Designing a minibinder against a corrinoid protein's B12-binding domain

The surface this binder covers is mostly helical. Isoleucine and methionine side chains form a nonpolar strip, with aspartate, serine and asparagine alongside and a small neighboring patch where a loop runs into another helix. It belongs to the B12-binding domain of the trimethylamine corrinoid protein from Methanosarcina barkeri.

The target sequence is: LGTVAIGTIEGDIHSIGKDIVASMLNIAGFKVVDLGRDVPINTFVEKVKELKPQVVASSALMTTTMVNQIQIEEQLKEAGVRDQVKTMVGGAPVTQDWADKIGADIYGESANDAVAKVKAALNV

The starting binder, 68 residues long, is: SAQARRKAQVELYFTVAERLGGDQEGAYAEVRPRFSPALQAIFDEFFAHPERYSTRERLRRLVEFANA

All structures here are computed, and the effects on binding are estimates drawn from them, with no experimental test.

The binder starts out meeting the target with helices 1 and 4. Each variant makes substitutions in the running best binder, and they carry forward only if that variant takes its place.

What happens when V10A and F14V shrink side chains on helix 1, where Val10 rests on target Ile27 and Phe14 spans target Ile20, Ser23, Met24 and Ile27? Predicted binding is slightly weaker, so the starting design stays. Ala10 only grazes Ile27, and Val14 keeps just Met24. New contacts elsewhere, including binder Thr55 against target Ile16, may offset some of the lost packing.

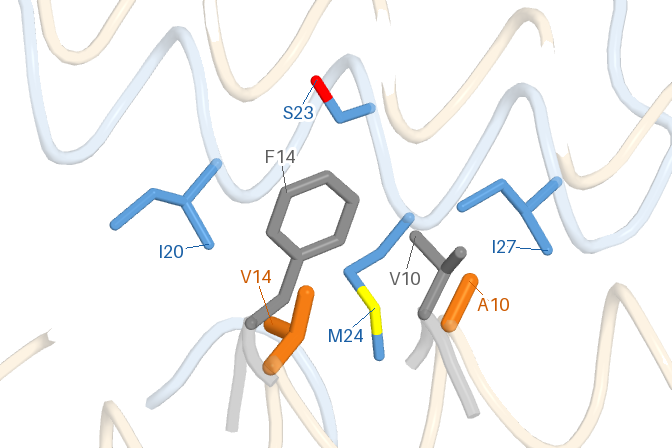
F14V and V10A, with old side chains in gray, new ones in orange, and target Ile20, Ser23, Met24 and Ile27 in blue. These views use one predicted model apiece and draw its polar contacts as dashes; the text follows the consensus of the predictions, so the two can differ.

How about A38E, L59F and V63Q? Binder Ala38 has no lasting target contact, while on helix 4 Leu59 touches target Asp19 and Val63 meets target Ser23, Asn26 and Ile27. Predicted binding is far stronger, and this becomes the running best. Phe59 reaches target Ile16 and Ile20 as well as Asp19. Gln63 leaves Ile27 but hydrogen bonds to Ser23, and Glu38, on helix 3, stays off the interface. The broader ring and the new bond are both plausible contributors, though this variant cannot separate them.

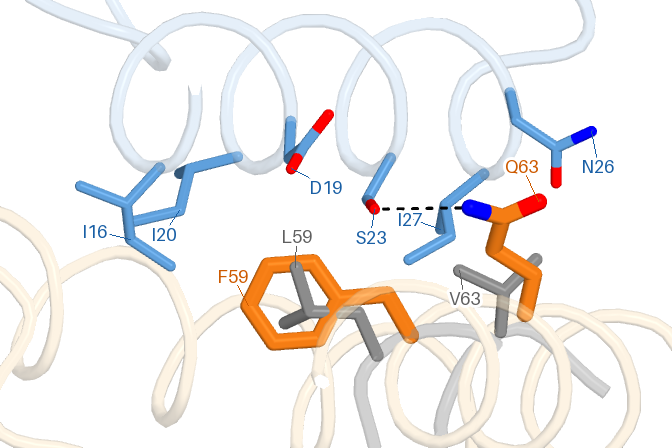
V63Q and L59F beside target Ile16, Asp19, Ile20, Ser23, Asn26 and Ile27.

What do E18W, R56N and F59N do? Glu18, on binder helix 1, touches target Ile20, Ser110 and Ala111 and hydrogen bonds to the Ala111 backbone. Binder Arg56 lies near the like charge of target Lys18, and Phe59 covers target Ile16, Asp19 and Ile20. The set is expected to hurt. Trp18 adds packing against target Gly17 and Val21 but loses the hydrogen bond, and both asparagines only skim the surface. The extra bulk apparently cannot make up for what is removed.

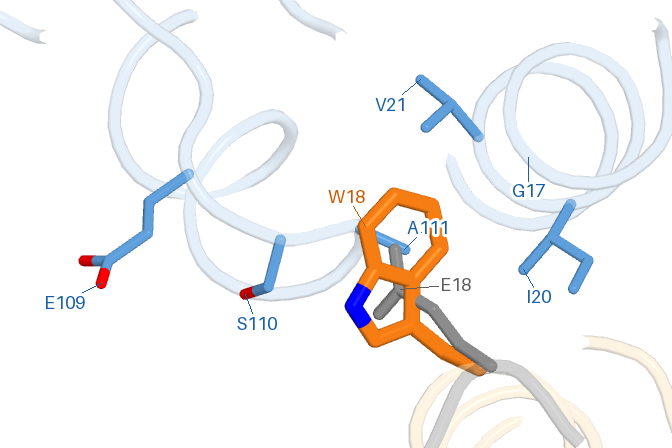
E18W among target Gly17, Ile20, Val21, Glu109, Ser110 and Ala111.

What about A17L and E57D, given that Ala17 on helix 1 just brushes target Ile20 and Glu57 on helix 4 has no regular partner on the target? The pair is predicted to stabilize the complex and joins the running best. Leu17 settles against Ile20, while Asp57 remains out of contact. Fuller burial of that isoleucine by the longer nonpolar side chain is the likelier explanation.

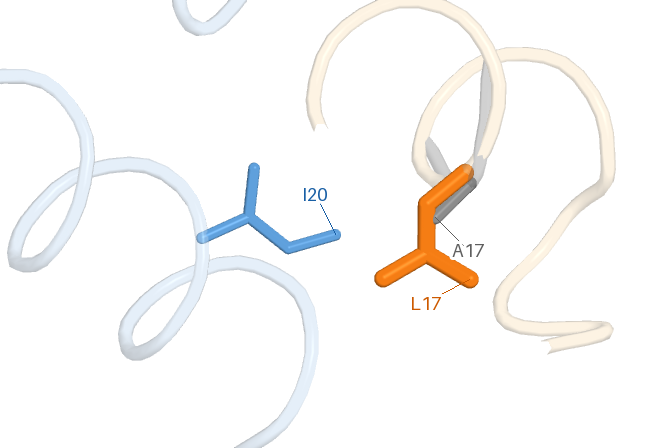
A17L next to target Ile20.

How does the binder respond to E18L, F59D and N67L? Its Glu18 bonds to the target's Ala111 backbone, Phe59 lies over target Ile16, Asp19 and Ile20, and Asn67 on helix 4 hydrogen bonds to target Asn26. Predicted binding is far weaker. The binder can no longer be placed reliably, so its new contacts are unknown. Removing hydrogen bonding groups and putting a carboxylate near the negative Asp19 could both contribute.

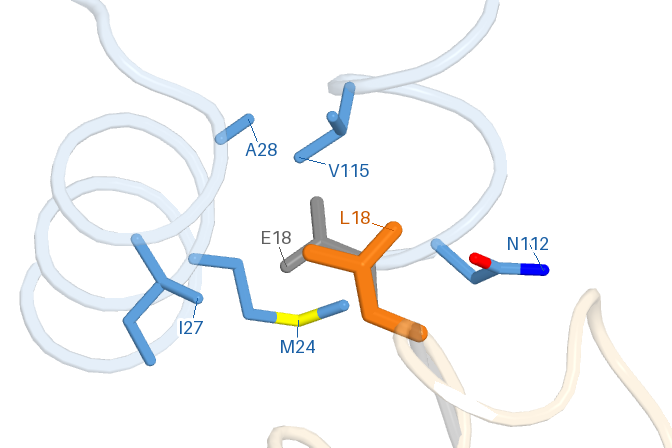
E18L with target Met24, Ile27, Ala28, Asn112 and Val115, the old binder laid onto the new pose.

What follows from K7W and E18P on helix 1, where Lys7 leans on target Ile27 and bonds to its backbone, and Glu18 does likewise at target Ala111? They are predicted to destabilize the complex severely, leaving its arrangement uncertain. Both hydrogen bonds are probably lost, and proline, which has no backbone amide hydrogen, may also distort the helix.

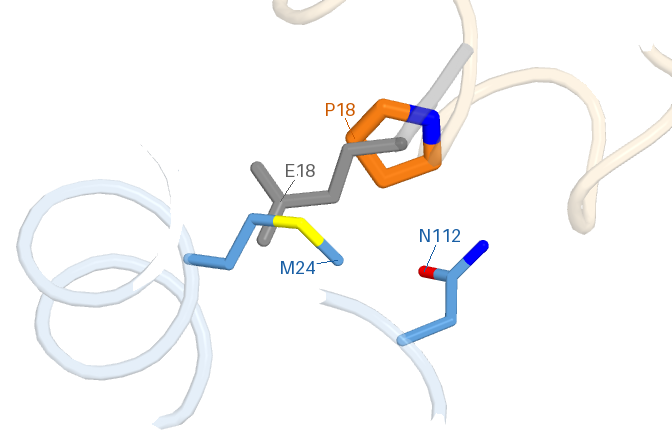
E18P with target Met24 and Asn112, the old binder superimposed on the new pose.

And F14V, F59G and Q63L? These replace the binder rings lying along the target's nonpolar strip and the glutamine bonded to target Ser23. The combination is expected to hurt badly, and no dependable bound structure emerges. Valine and glycine would cover much less of the strip, and a leucine side chain cannot hydrogen bond, so several losses may add up.

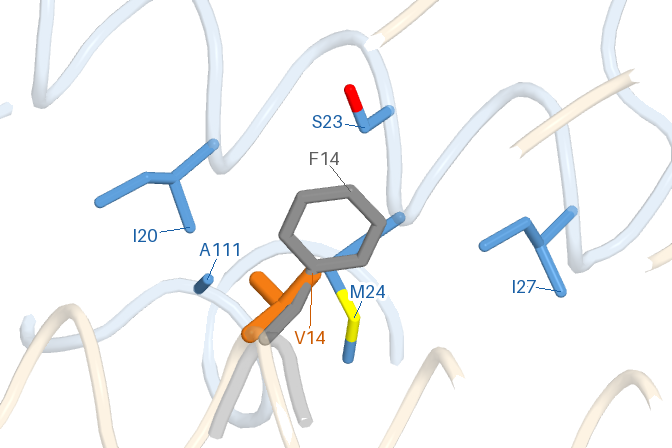
F14V near target Ile20, Ser23, Met24, Ile27 and Ala111.

Where do E11P, E38A and Q63V lead? Glu11 on helix 1 lies against target Met24 and Ile27, binder Glu38 is off the interface, and Gln63 bonds to target Ser23. Predicted binding is weaker. Pro11 keeps only Ile27, Val63 trades the hydrogen bond for contact with Ile27, and binder Glu18 slips off target Ile20. Proline may be disturbing helix 1, although its effect is not isolated.

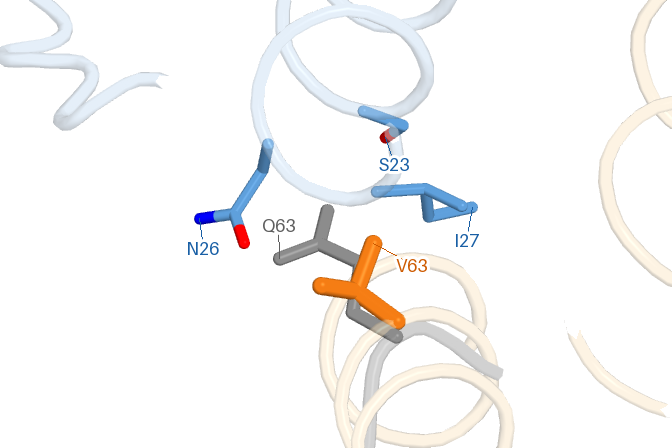
Q63V against target Ser23, Asn26 and Ile27.

Do E38A and R56Q matter, when neither Glu38 nor Arg56 holds a steady target contact in the running best? They are expected to help slightly, and both carry forward. Ala38 remains out of contact, and Gln56 on helix 4 lightly brushes target Asp19. The contacts do not explain this small gain.

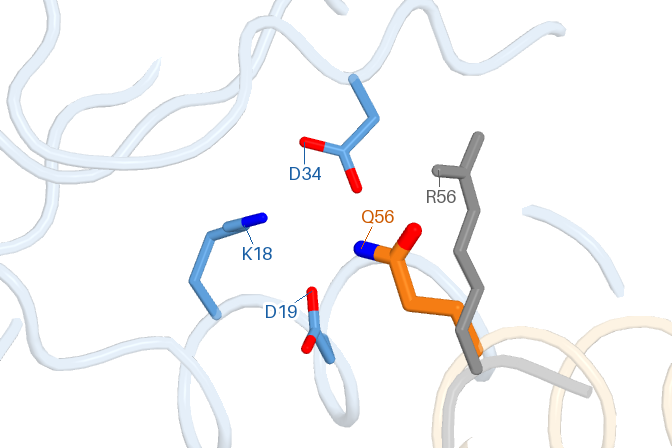
R56Q with target Lys18, Asp19 and Asp34.

What if E11V replaces the glutamate lying on target Met24 and Ile27, while R52E reverses a loop charge with no steady target partner? Predicted binding is about the same, and the running best stands. Val11 retains only Met24, and Glu52 finds no partner either. The contact between binder position 11 and Ile27 appears dispensable.

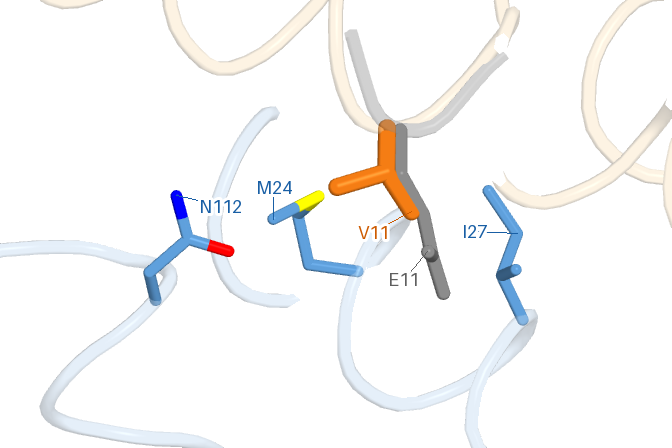
E11V beside target Met24, Ile27 and Asn112.

How do Q3R and N67L fare, with Gln3 on helix 1 outside the interface and Asn67 bonded to target Asn26? They are predicted to destabilize the complex. Arg3 makes no lasting contact, and Leu67 gives up the bond and rests on target Ile27. Binder Gln63 picks up a bond to Asn26 and contact with Ile27, but binder Lys7 loses its bond to the Ile27 backbone. The rearrangement seems to cost more than it returns.

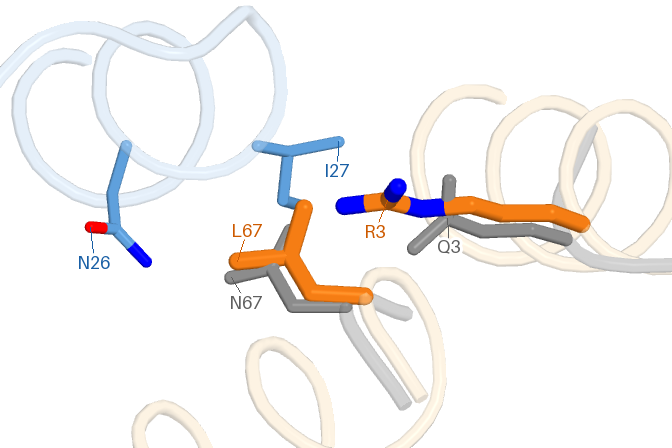
N67L and Q3R, shown with target Asn26 and Ile27.

What comes of F14V, L17V and E18D, which shorten helix 1 residues that all touch target Ile20, with Phe14 also reaching along the strip and Glu18 bonding to target Ala111? Predicted binding is much weaker, and the binder's position is too uncertain to read contacts from. Shortening all three together may leave that helix unable to fit closely around Ile20.

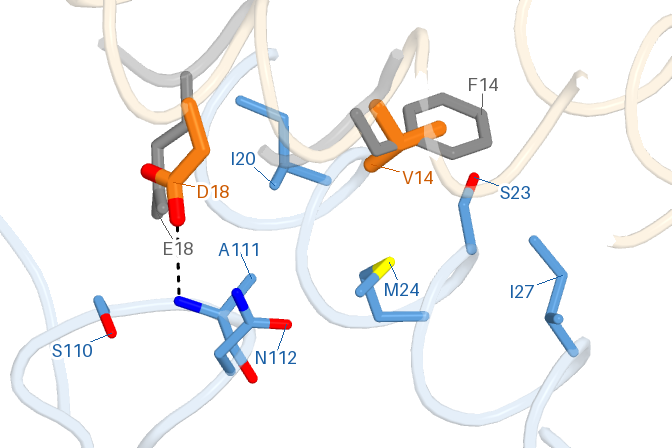
F14V and E18D with target Ile20, Ser23, Met24, Ile27, Ser110, Ala111 and Asn112.

What is the effect of Q56I and N67I, where Gln56 grazes target Asp19 and Asn67 bonds to target Asn26? The pair is expected to hurt. Ile56 remains marginal, while Ile67 sits against target Asn26 and Ile27 without a hydrogen bond. As with leucine at 67, binder Gln63 gains a bond to Asn26 and binder Lys7 loses its bond to Ile27. The repeated pattern suggests that asparagine suits this spot better than an aliphatic side chain.

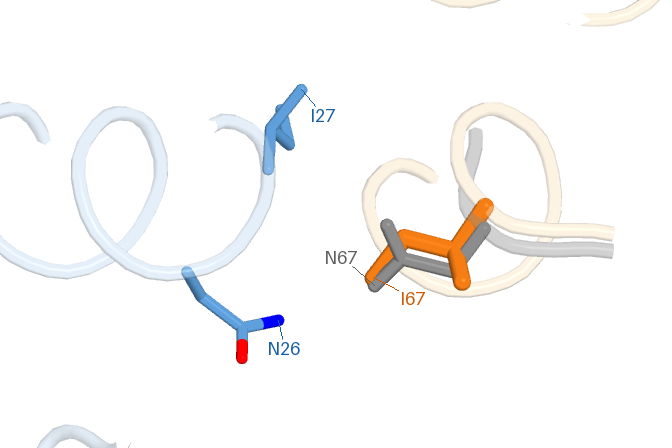
N67I next to target Asn26 and Ile27.

What about E11T, Q56R and Q63V, which alter the residues touching target Met24 and Ile27, brushing target Asp19, and bonding to target Ser23, respectively? Predicted binding is essentially unchanged, so the running best stays. Thr11 makes only faint contacts, Arg56 forms a salt bridge with target Asp34, and Val63 lies against target Ser23, Asn26 and Ile27. Gains and losses may cancel, and glutamine appears optional at both 56 and 63.

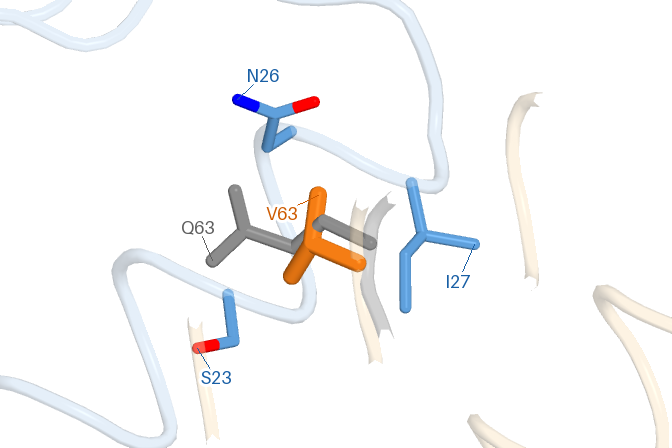
Q63V alongside target Ser23, Asn26 and Ile27.

How do F14Q and E18T play out, replacing the ring on the target's nonpolar strip and the glutamate bonded to target Ala111? They are predicted to destabilize the complex greatly, with no trustworthy placement of the binder. Glutamine is probably a poor stand-in for the ring, and threonine may be too short to reach the target backbone.

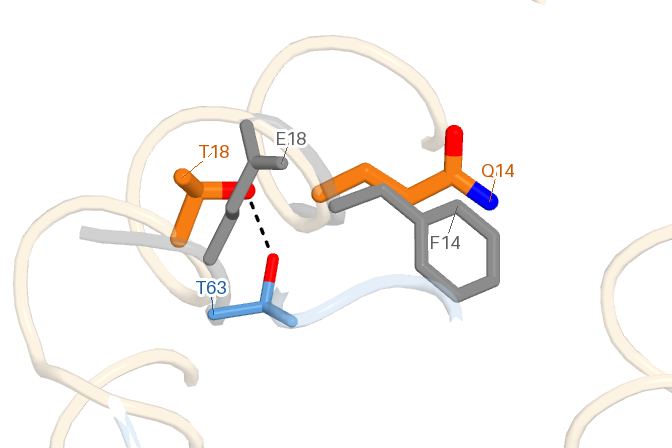
E18T and F14Q with target Thr63, the old binder overlaid on the new pose.

What happens with E11Y, L17M and F59N, where Glu11 touches target Met24 and Ile27, Leu17 meets target Ile20, and Phe59 covers target Ile16, Asp19 and Ile20? Predicted binding is far weaker. Tyr11 keeps Met24 and hydrogen bonds to target Asn112, which loses its bond to binder Thr15. Met17 still meets Ile20, but Asn59 scarcely reaches target Asp19 and Ser23. The missing ring is a likely factor, since every variant that removes it fares worse, though always alongside other substitutions.

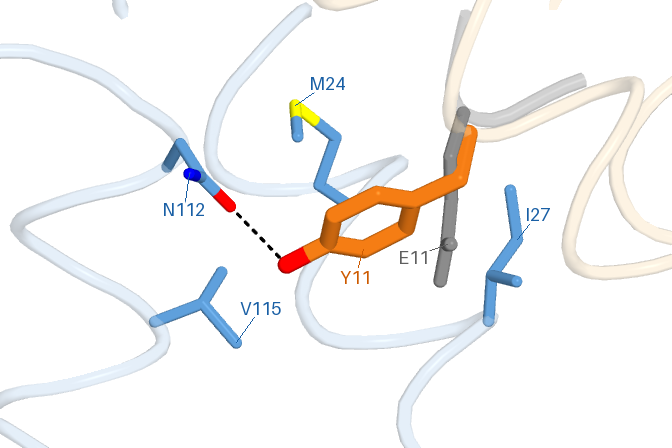
E11Y among target Met24, Ile27, Asn112 and Val115.

And what of F14V with N67V, changing the ring over target Ile20, Ser23, Met24 and Ile27 and the amide bonded to target Asn26? This is expected to hurt a great deal, and the modeled binder finds no convincing position. F14V cost little when paired with V10A in the starting design, so the larger loss may reflect weakening both contact helices at once, or the changed background.

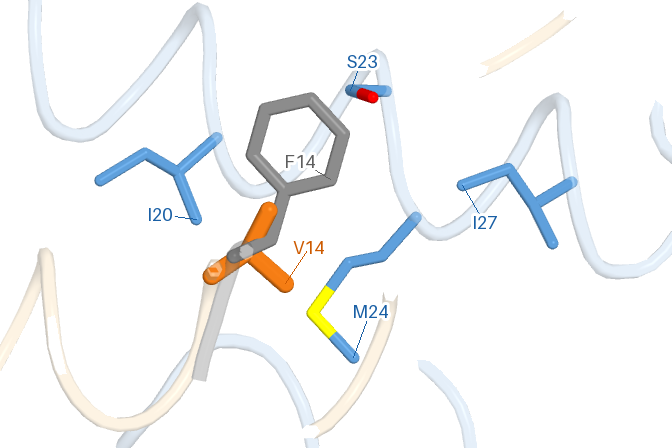
F14V facing target Ile20, Ser23, Met24 and Ile27.

The best design overall carries A17L, R56Q, E57D, L59F and V63Q, with position 38 back at alanine. Its interface is modeled with confidence, and its predicted binding is far stronger than the starting design's.

Its sequence is: SAQARRKAQVELYFTVLERLGGDQEGAYAEVRPRFSPALQAIFDEFFAHPERYSTQDRFRRLQEFANA

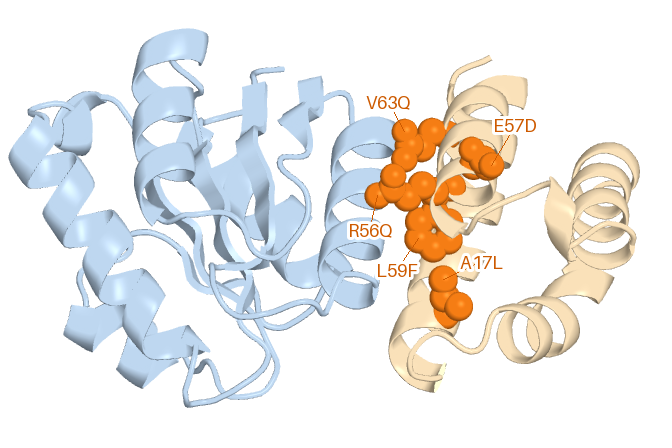
The whole final complex, with the target in pale blue, the binder in pale orange, and side chains that differ from the start as orange spheres.

Against this target, the predictions favor generous nonpolar cover for the strip formed by Ile16, Ile20, Met24 and Ile27. On the binder, that means phenylalanine at 14 and 59 and a leucine-sized side chain at 17, all converging on target Ile20, with Val10 and Ala66 against target Ile27. Around this core they favor polar side chains that can reach a hydrogen bond: binder Lys7 and Glu18 to the target backbone at Ile27 and Ala111, Thr15 to target Asn112, and Asn67 to target Asn26.

Binder positions 11, 56 and 63 look more flexible, with either glutamine or valine workable at 63. Because the substitutions come in groups, individual blame is uncertain, but the predictions argue against small or polar replacements for the phenylalanines, trading away Glu18, aliphatic side chains at 67, and proline within helix 1.